# Antibody Fv mutations against a TACK group nucleotidyl transferase domain protein

The target was the polymerase nucleotidyl transferase domain-containing protein from the TACK group.

Target sequence: MPYWAKHHLMYLKRWKEAARAILRAAKDLGLRAEIYVIGGAAEGRLTVLSDVDVLLCVKDPSLENDLRKLRVEVLAKAMDSYGLPWDYPVELHVYAEEECKDILSRLKRYVKVLEEELIYVNSNP

Starting Fv, numbered sequentially along each chain: VH: QVQLVQSGAEVKKPGASVKVSCKASGYTFTDYILNWMRQAPGQGLEWMGWIIPRYRIPKYADKFQGRVTFTLDTSISTAYMELSRLRSDDTAVYYCARFSDTGKKADFYWGQGTLVTVSS VL: DVVMTQSPLSLPVTLGQPASISCRSSQSLVDLLGKNYLHWYLQKPGQSPQLLIYKASNRDSGVPDRFSGSGSGTDFTLKISRVEAEDVGVYYCMQDYHLPYTFGQGTKLEIK

Modelled complex:
């Protein structure tokens, strides 16, 4: 296996753990949510300078929380309770479920993250 | 009906501390992030940080880390900003503000400002 | 930190004439739905900053329609179609997408 392929696999394993930590944090805060990895990580384009783009899709927008507040609260909980490194290069995007349907419909590739497995999705926009 | 009412002007000597209060009304205090900004005379605005009332978690801009503390008294819907080891270049009007975005609407509310003068 | 650069910093204008203020950010301010987290404030002499435009192009309630905002990503513009005496003050662009939140240096609008 080429050096770049081995490096990419190591990077991929780290973002899977980060996404799961974020999912667990969201659940602890009482959010009914699904989580996806999108962008460079999902498309195999990560570099050492990239951030991992994580999409959190909340089913109950009636909480009417400030989206900025929600992003901060989820990340703080993931760091405090689920081992997310405070300097992990992640960008968390939080949207309502219907907004996420729109976002995901525009993507060629994304990965749905579950606590025990990953579901790779390739779509033709 | 949303209001942020700040404490009155203060005069301090270098090396002292100042604590500015910001009393919120017209909304549920614990549901919104509260921001702190300042503006030196004749100069632009500078974000100092925020506090998340539900978790009492502050975030400080790097420039102020180690000198500023944000606290809350939720029983009276009041936030506090304390700045220590004051210098003459800390002379400014200090503002609290609620920047909120619920996905459907953005609401921005500012306190009236508190002048803090640091002079020997 | 995201640097917000305004141009011009001083803007003398004749009453009734148009005015234009540029704001450029060092990083993109657009989200996955295409919303831009760039806001314009006016600070009139002796007052707190007051919101004019939020999310690049939306006028706040009560703001006259002679104010308009445009732009996306890193380049943003505030326009006043006909400057009135009450428009005097300092205009700031502000971003709240990246921490720390940052403001432009301000543009002082004055009547010639």
């Amino acid at each position: 296996m080429p050096y770049w392929a081995k490096h990419h696999l190591m990077y991929l394993k780290r973002w899977k753990e980060a996404a799961r930590a974020i999912l667990r944090a969201a659940k602890d805060l009482g959010l009914r949510a699904e989580i996806y990895v999108i962008g460079g990580a999902a498309e195999g384009r990560l570099t050492v300078l990239s951030d991992v783009d994580v999409l959190l899709c909340v089913k109950d927008p009636s909480l009417e929380n400030d989206l900025r507040k929600l992003r901060v609260e989820v990340l703080a909980k993931a760091m405090d309770s689920y081992g997310l490194p405070w300097d992990y290069p992640v960008e968390l995007h939080v949207y309502a479920e219907e907004e996420c349907k729109d976002i995901l419909s525009r993507l060629k590739r994304y990965v749905k993250v579950l606590e025990e497995e990953l579901i790779y999705v390739n779509s033709n926009p | 009906q949303v209001q942020l009412v700040q404490s009155g002007a203060e005069v301090k000597k270098p090396g002292a501390s100042v604590k500015v209060s910001c009393k919120a009304s017209g909304y549920t205090f614990t549901d919104y992030i509260l921001n702190w900004m300042r503006q030196a005379p004749g100069q632009g605005l500078e974000w100092m940080g925020w506090i998340i009332p539900r978790y009492r978690i502050p975030k400080y801009a790097d420039k102020f880390q180690g000198r500023v503390t944000f606290t809350l008294d939720t029983s009276i819907s009041t936030a506090y900003m304390e700045l220590s080891r004051l210098r003459s270049d800390d002379t400014a009007v200090y503002y609290c503000a609620r920047f909120s975005d619920t996905g459907k609407k953005a609401d921005f509310y500012w306190g009236q400002g508190t002048l803090v003068t640091v002079s020997s | 930190d995201v640097v917000m650069t305004q141009s011009p910093l001083s803007l003398p204008v004749t009453l009734g004439q148009p005015a234009s203020i540029s704001c450029r950010s060092s990083q993109s301010l657009v989200d996955l739905l295409g919303k831009n987290y760039l806001h314009w404030y006016l600070q009139k002499p002796g007052q707190s900053p007051q919101l004019l435009i939020y999310k690049a192009s939306n006028r706040d309630s009560g703001v006259p329609d002679r104010f308009s905002g445009s732009g996306s990503g890193t380049d943003f513009t505030l326009k006043i179609s006909r400057v009135e005496a009450e428009d005097v003050g300092v205009y700031y662009c502000m971003q709240d997408y990246h921490l720390p939140y940052t403001f432009g240096q301000g543009t002082k609008l004055e009547i010639k």

Every structure and binding outcome here came from prediction, and none was measured.

## The CDR3 loops and target R68

Heavy D101H appeared to impair predicted binding. In CDR-H3, the aspartate had grazed target N65, D66 and R68, while the histidine only brushed D66. Light D96 also lost its salt bridge to target R68, although light Y97 gained a backbone hydrogen bond to that residue. Weaker charge pairing around the arginine may have been the cost, and the starting design was kept.

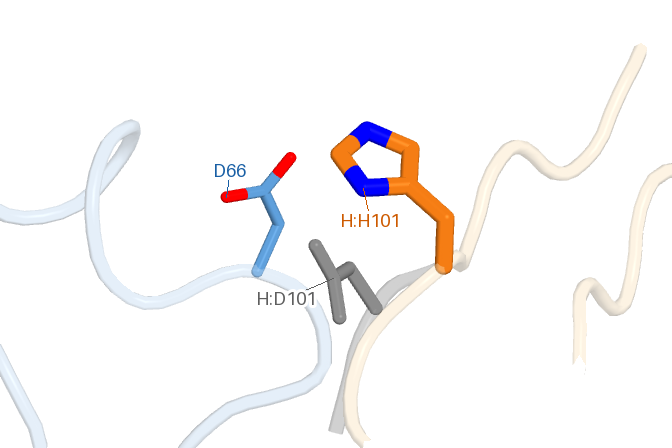
Heavy D101H near target D66, with the old binder laid onto the new pose; in all close-ups the old side chain is gray, the new one orange and target residues blue. These views use one predicted model apiece and draw its polar contacts as dashes; the text goes by what most predictions agree on, which may be fewer bonds.

Heavy R54Q/light D96Q was evaluated next, and the computed call was strongly unfavorable. Heavy R54 in CDR-H2 had made no consistent contact, whereas light D96 in CDR-L3 had formed the salt bridge to target R68. The mutant could not be placed reliably on the target. Removing the acid was a plausible cause, but the two mutations were not separated.

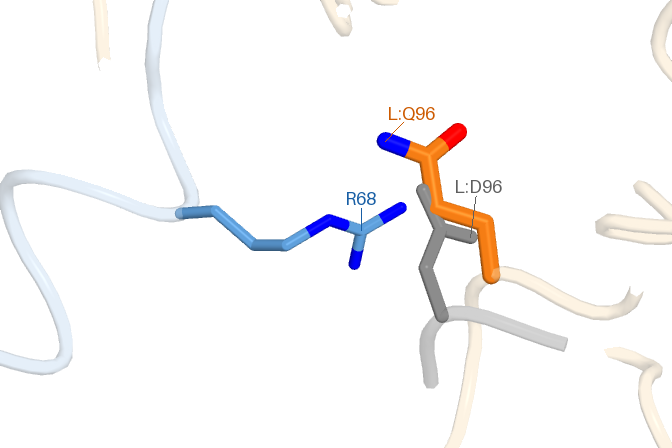
Light D96Q beside target R68.

## The light-chain loops and CDR-H2

The design bearing heavy Y55L/light L33R was predicted to engage the target about as tightly as the starting design. In CDR-H2, the tyrosine had rested against target L29, while the leucine only skimmed L29 and L70. In CDR-L1, the arginine preserved packing against target Y95, E99 and I103 and added a salt bridge to E99. Heavy Y32, R54 and D101 also gained polar contacts. Gains and losses may have cancelled, and neither mutation was kept.

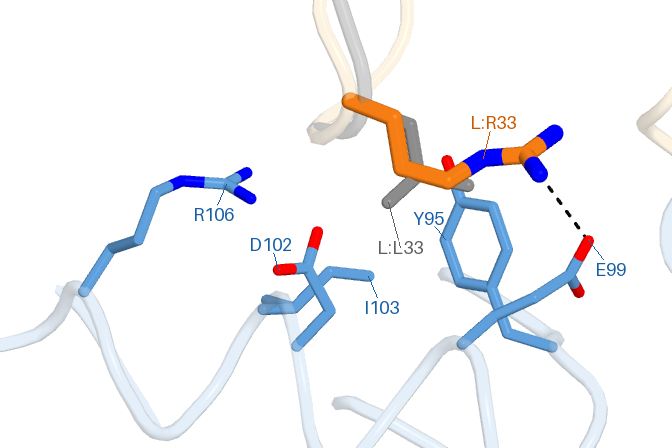
Light L33R among target Y95, E99, D102, I103 and R106.

What light Y97E/P100N did, basically, was boost predicted binding, making this the best design so far. In CDR-L3, Y97 had only grazed target R71. The glutamate formed a salt bridge to target R68 and a backbone hydrogen bond to R71, while light position 100 made no lasting contact as either residue.

The pose shifted too: heavy I33 moved from target K69 to V72, heavy Y55 moved from target L29 to A76, and heavy I52 also settled against A76. An extra acid seemed suited to the arginines of this target helix, but credit belonged to the pair, and both mutations were carried forward.

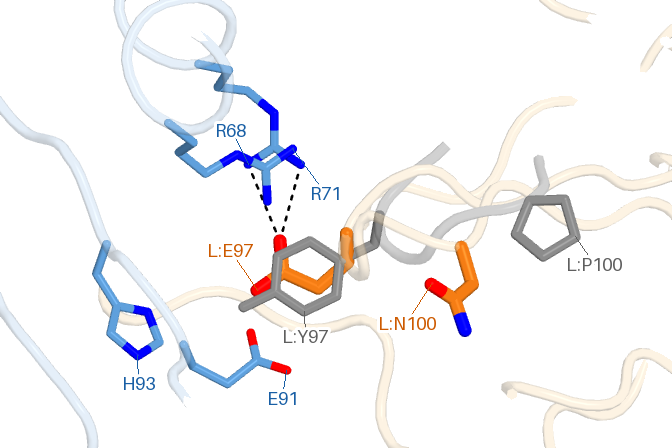
Light Y97E/P100N with target R68, R71, E91 and H93.

As a result of light L33P, predicted affinity decreased. The leucine had lain against target Y95, E99 and I103, but the proline barely reached target R106, and the Fv adopted a different pose. Proline is short and restricts the backbone, so it probably could not cover the same patch.

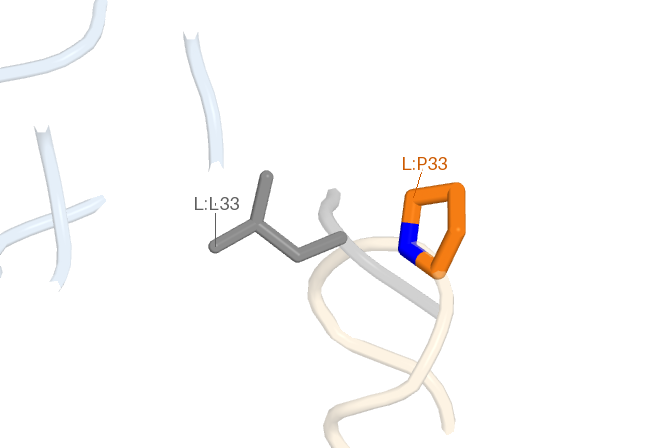
Light L33P, with the old binder laid onto the new pose and no target residue close enough to draw.

With light K35R/E97Y, the design likely ranked below the best design so far in modelled binding. The new arginine in CDR-L1 made a salt bridge to target E99, where the lysine had held no steady contact. The restored tyrosine kept the backbone hydrogen bond to target R71 but gave up the salt bridge to R68. Heavy I33 slid back from target V72 to K69, and heavy I52 and Y55 left target A76. This partial reversal suggested that light E97 helped set the pose, although K35R could also have contributed.

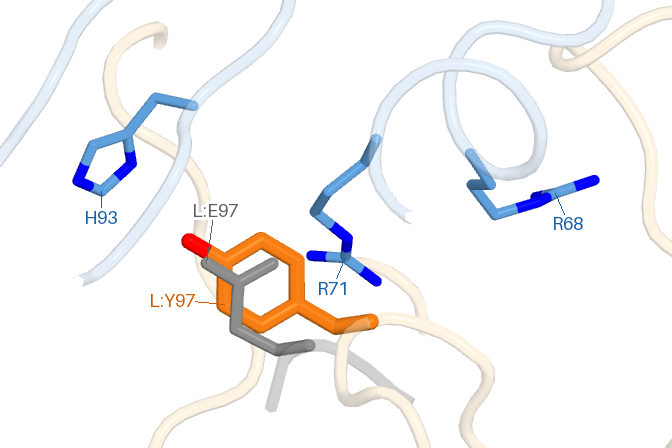
Light E97Y with target R68, R71 and H93.

## Both chains along the target helix from R68 to D80

Heavy F108E/light N100P appeared to impair predicted binding severely. Neither position, in CDR-H3 and CDR-L3 respectively, touched the target consistently before or after. The pose shifted and heavy I52 came away from target A76, but the contacts did not explain so large a drop. Altered loop shape or pairing between the chains was one possibility.

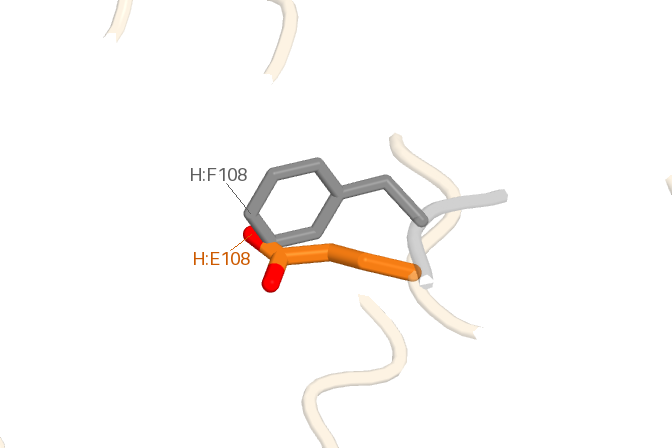
Heavy F108E, with the old binder laid onto the new pose and no target residue near enough to show.

When heavy I57D was evaluated, the prediction was unfavorable. This CDR-H2 isoleucine had packed against target A76 and M79, and the aspartate found no stable partner. As the pose shifted, heavy I52 and Y55 also lost target A76. A short, charged side chain was presumably a poor match for this nonpolar stretch of helix.

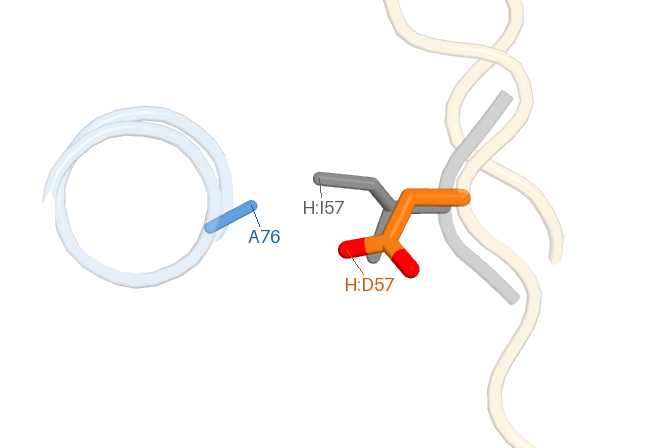
Heavy I57D near target A76, with the old binder laid onto the new pose.

The design bearing light Y37N was expected to hold the target less tightly than the best design so far. The CDR-L1 tyrosine had leaned on target R68, and the asparagine hydrogen-bonded to it instead. Light L32 gained a backbone hydrogen bond to target R106, but light D31 lost its hydrogen bond to target Y95, and heavy D31 its backbone bond to target K69. A small polar group apparently could not replace the ring's broad surface.

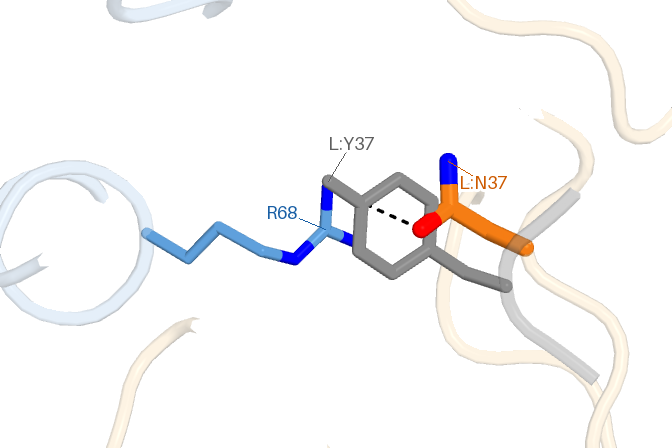
Light Y37N beside target R68.

What heavy D101F/light L32I did was reduce computed binding. Heavy D101 had lightly touched target R68, and the phenylalanine made no steady contact. In CDR-L1, the isoleucine reproduced the leucine's packing against target H93, Y95 and I103, along with its backbone hydrogen bond to Y95. The pose shifted, and heavy I52 lost target A76. Given the earlier heavy D101H result, the missing acid was a reasonable suspect, though not an isolated one.

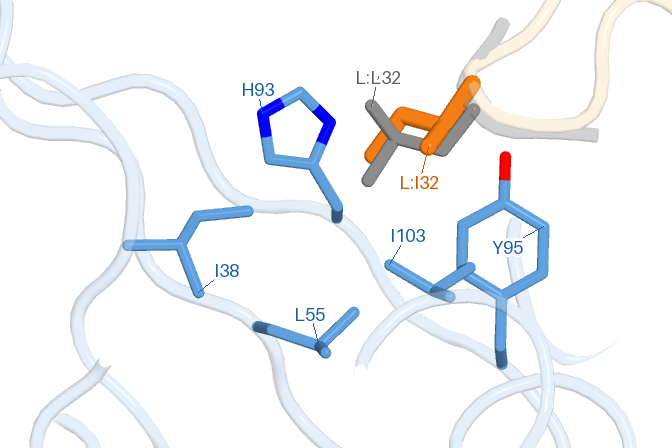
Light L32I among target I38, L55, H93, Y95 and I103.

After heavy Y55I, predicted affinity held. The tyrosine had spanned target A76, K77 and D80, while the isoleucine contacted only A76. Nonpolar contact with that alanine therefore seemed sufficient at this CDR-H2 position. With no clear gain, the tyrosine stayed.

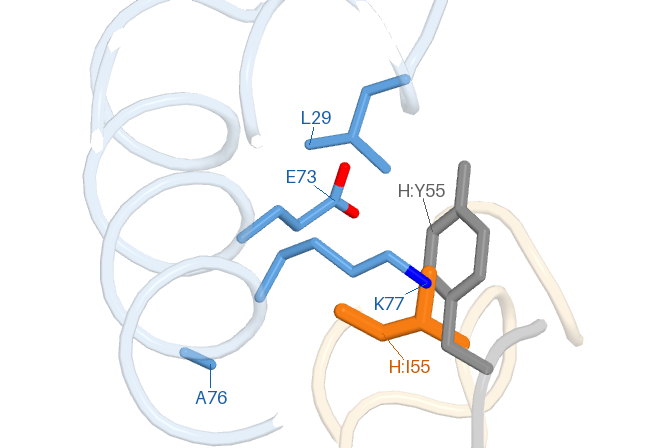
Heavy Y55I with target L29, E73, A76 and K77, the old binder laid onto the new pose.

With light Y37D, the design likely fell below the best design so far in predicted binding. The tyrosine's packing against target R68 vanished, and the aspartate made no stable contact despite its complementary charge. Heavy F99 and G103 picked up contacts with that arginine, but light E97 lost its salt bridge and light D96 its backbone hydrogen bond to it. Light D31 again lost its hydrogen bond to target Y95. Both replacements at light 37 thus pointed to a need for the ring's bulk.

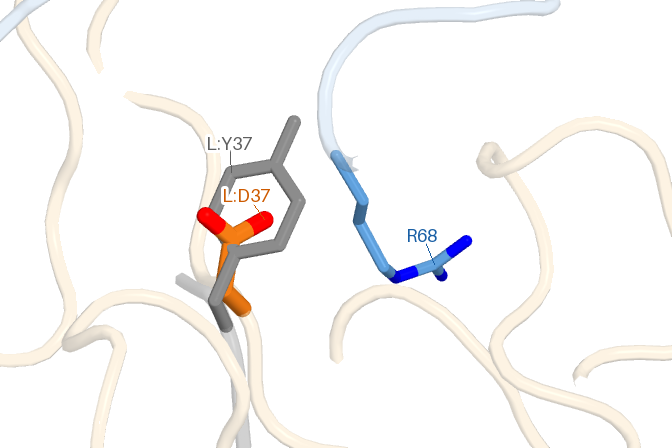
Light Y37D beside target R68.

Light Y101F appeared to leave modelled binding essentially unchanged. The CDR-L3 tyrosine had only brushed target V72, and the phenylalanine had no persistent contact. Heavy I52 lost its packing against target A76, so that loss alone did not always signal a poorer design. The hydroxyl seemed dispensable, but the mutation was not kept.

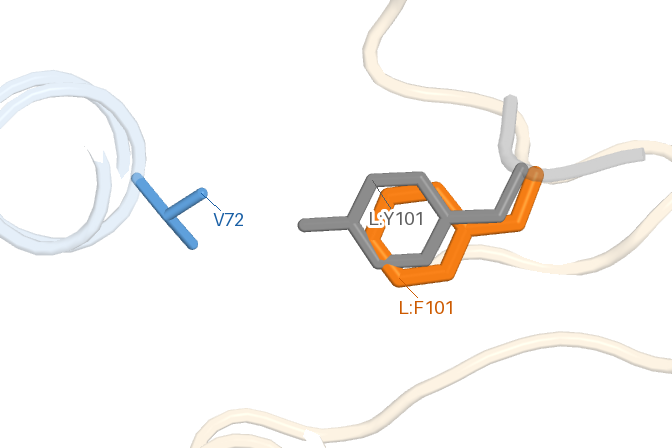
Light Y101F near target V72.

## The CDR1 loops and CDR-H3

Heavy D31W/D101R was assessed, and the computed verdict was unfavorable. In CDR-H1, the tryptophan retained the aspartate's backbone hydrogen bond to target K69. In CDR-H3, the arginine put a positive charge close to target R68, which the aspartate had grazed. Repulsion was a plausible explanation, although a cost from the tryptophan could not be excluded.

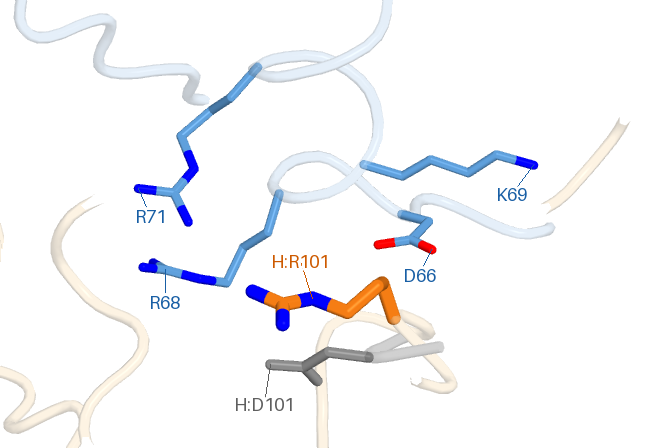
Heavy D101R with target D66, R68, K69 and R71.

The design bearing light L33K was predicted to engage the target more tightly than the best design so far, and it was kept. The lysine preserved the leucine's packing against target Y95, E99 and I103 and added a salt bridge to target D102. That apparently outweighed its proximity to the positive target R106 and the loss of heavy D31's backbone hydrogen bond to target K69. The earlier arginine here had paired with target E99 without a net gain, but it came with heavy Y55L and preceded the CDR-L3 mutations, so the comparison was indirect.

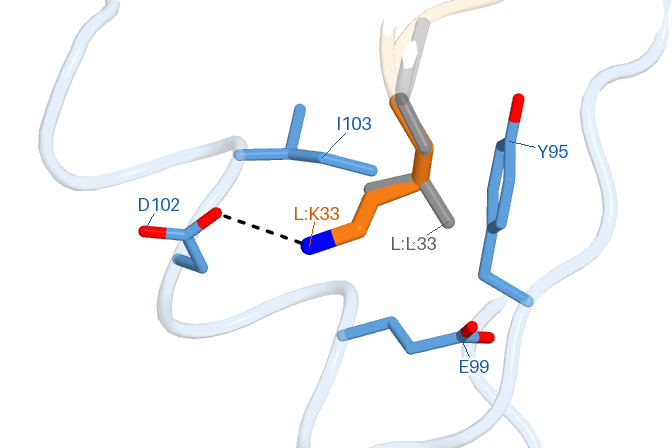
Light L33K among target Y95, E99, D102 and I103.

## The whole interface

The best design overall carried light L33K/Y97E/P100N and an unchanged heavy chain. It ranked far above the start in predicted binding, with moderate confidence in the modelled interface.

Final sequence: VH: QVQLVQSGAEVKKPGASVKVSCKASGYTFTDYILNWMRQAPGQGLEWMGWIIPRYRIPKYADKFQGRVTFTLDTSISTAYMELSRLRSDDTAVYYCARFSDTGKKADFYWGQGTLVTVSS VL: DVVMTQSPLSLPVTLGQPASISCRSSQSLVDLKGKNYLHWYLQKPGQSPQLLIYKASNRDSGVPDRFSGSGSGTDFTLKISRVEAEDVGVYYCMQDEHLNYTFGQGTKLEIK

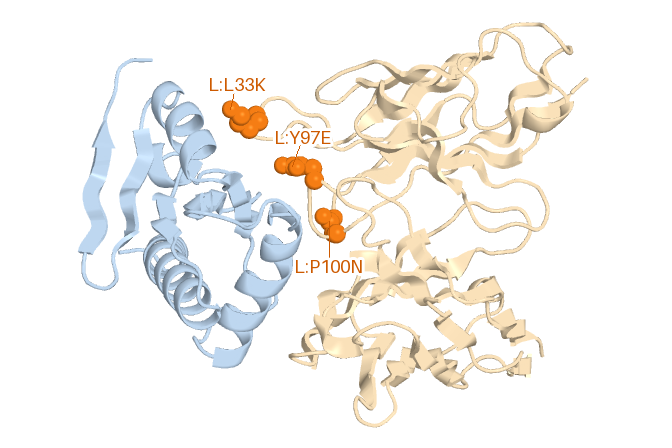
The final complex, with the target pale blue, the binder pale orange and side chains that differ from the start as orange spheres.

Around target R68 and R71, the predictions favored acids at light 96 and 97, the latter introduced together with light N100, and a tyrosine at light 37. Along target V72, A76 and M79, they favored nonpolar packing from heavy I33, I52, Y55 and I57 and light L99, with isoleucine also tolerated at heavy 55. At the patch around target Y95 and I103, they favored hydrogen bonding and packing from light D31 and L32, plus a lysine at light 33 that could both pack and reach target D102.

The predictions disfavored proline at light 33, small polar residues at light 37 and aspartate at heavy 57. Every design that replaced heavy D101 also fared worse, despite its slight contact. The combinations most worth avoiding were heavy R54Q/light D96Q, which removed a partner of target R68, and heavy F108E/light N100P, which was predicted to be costly even though neither position steadily touched the target.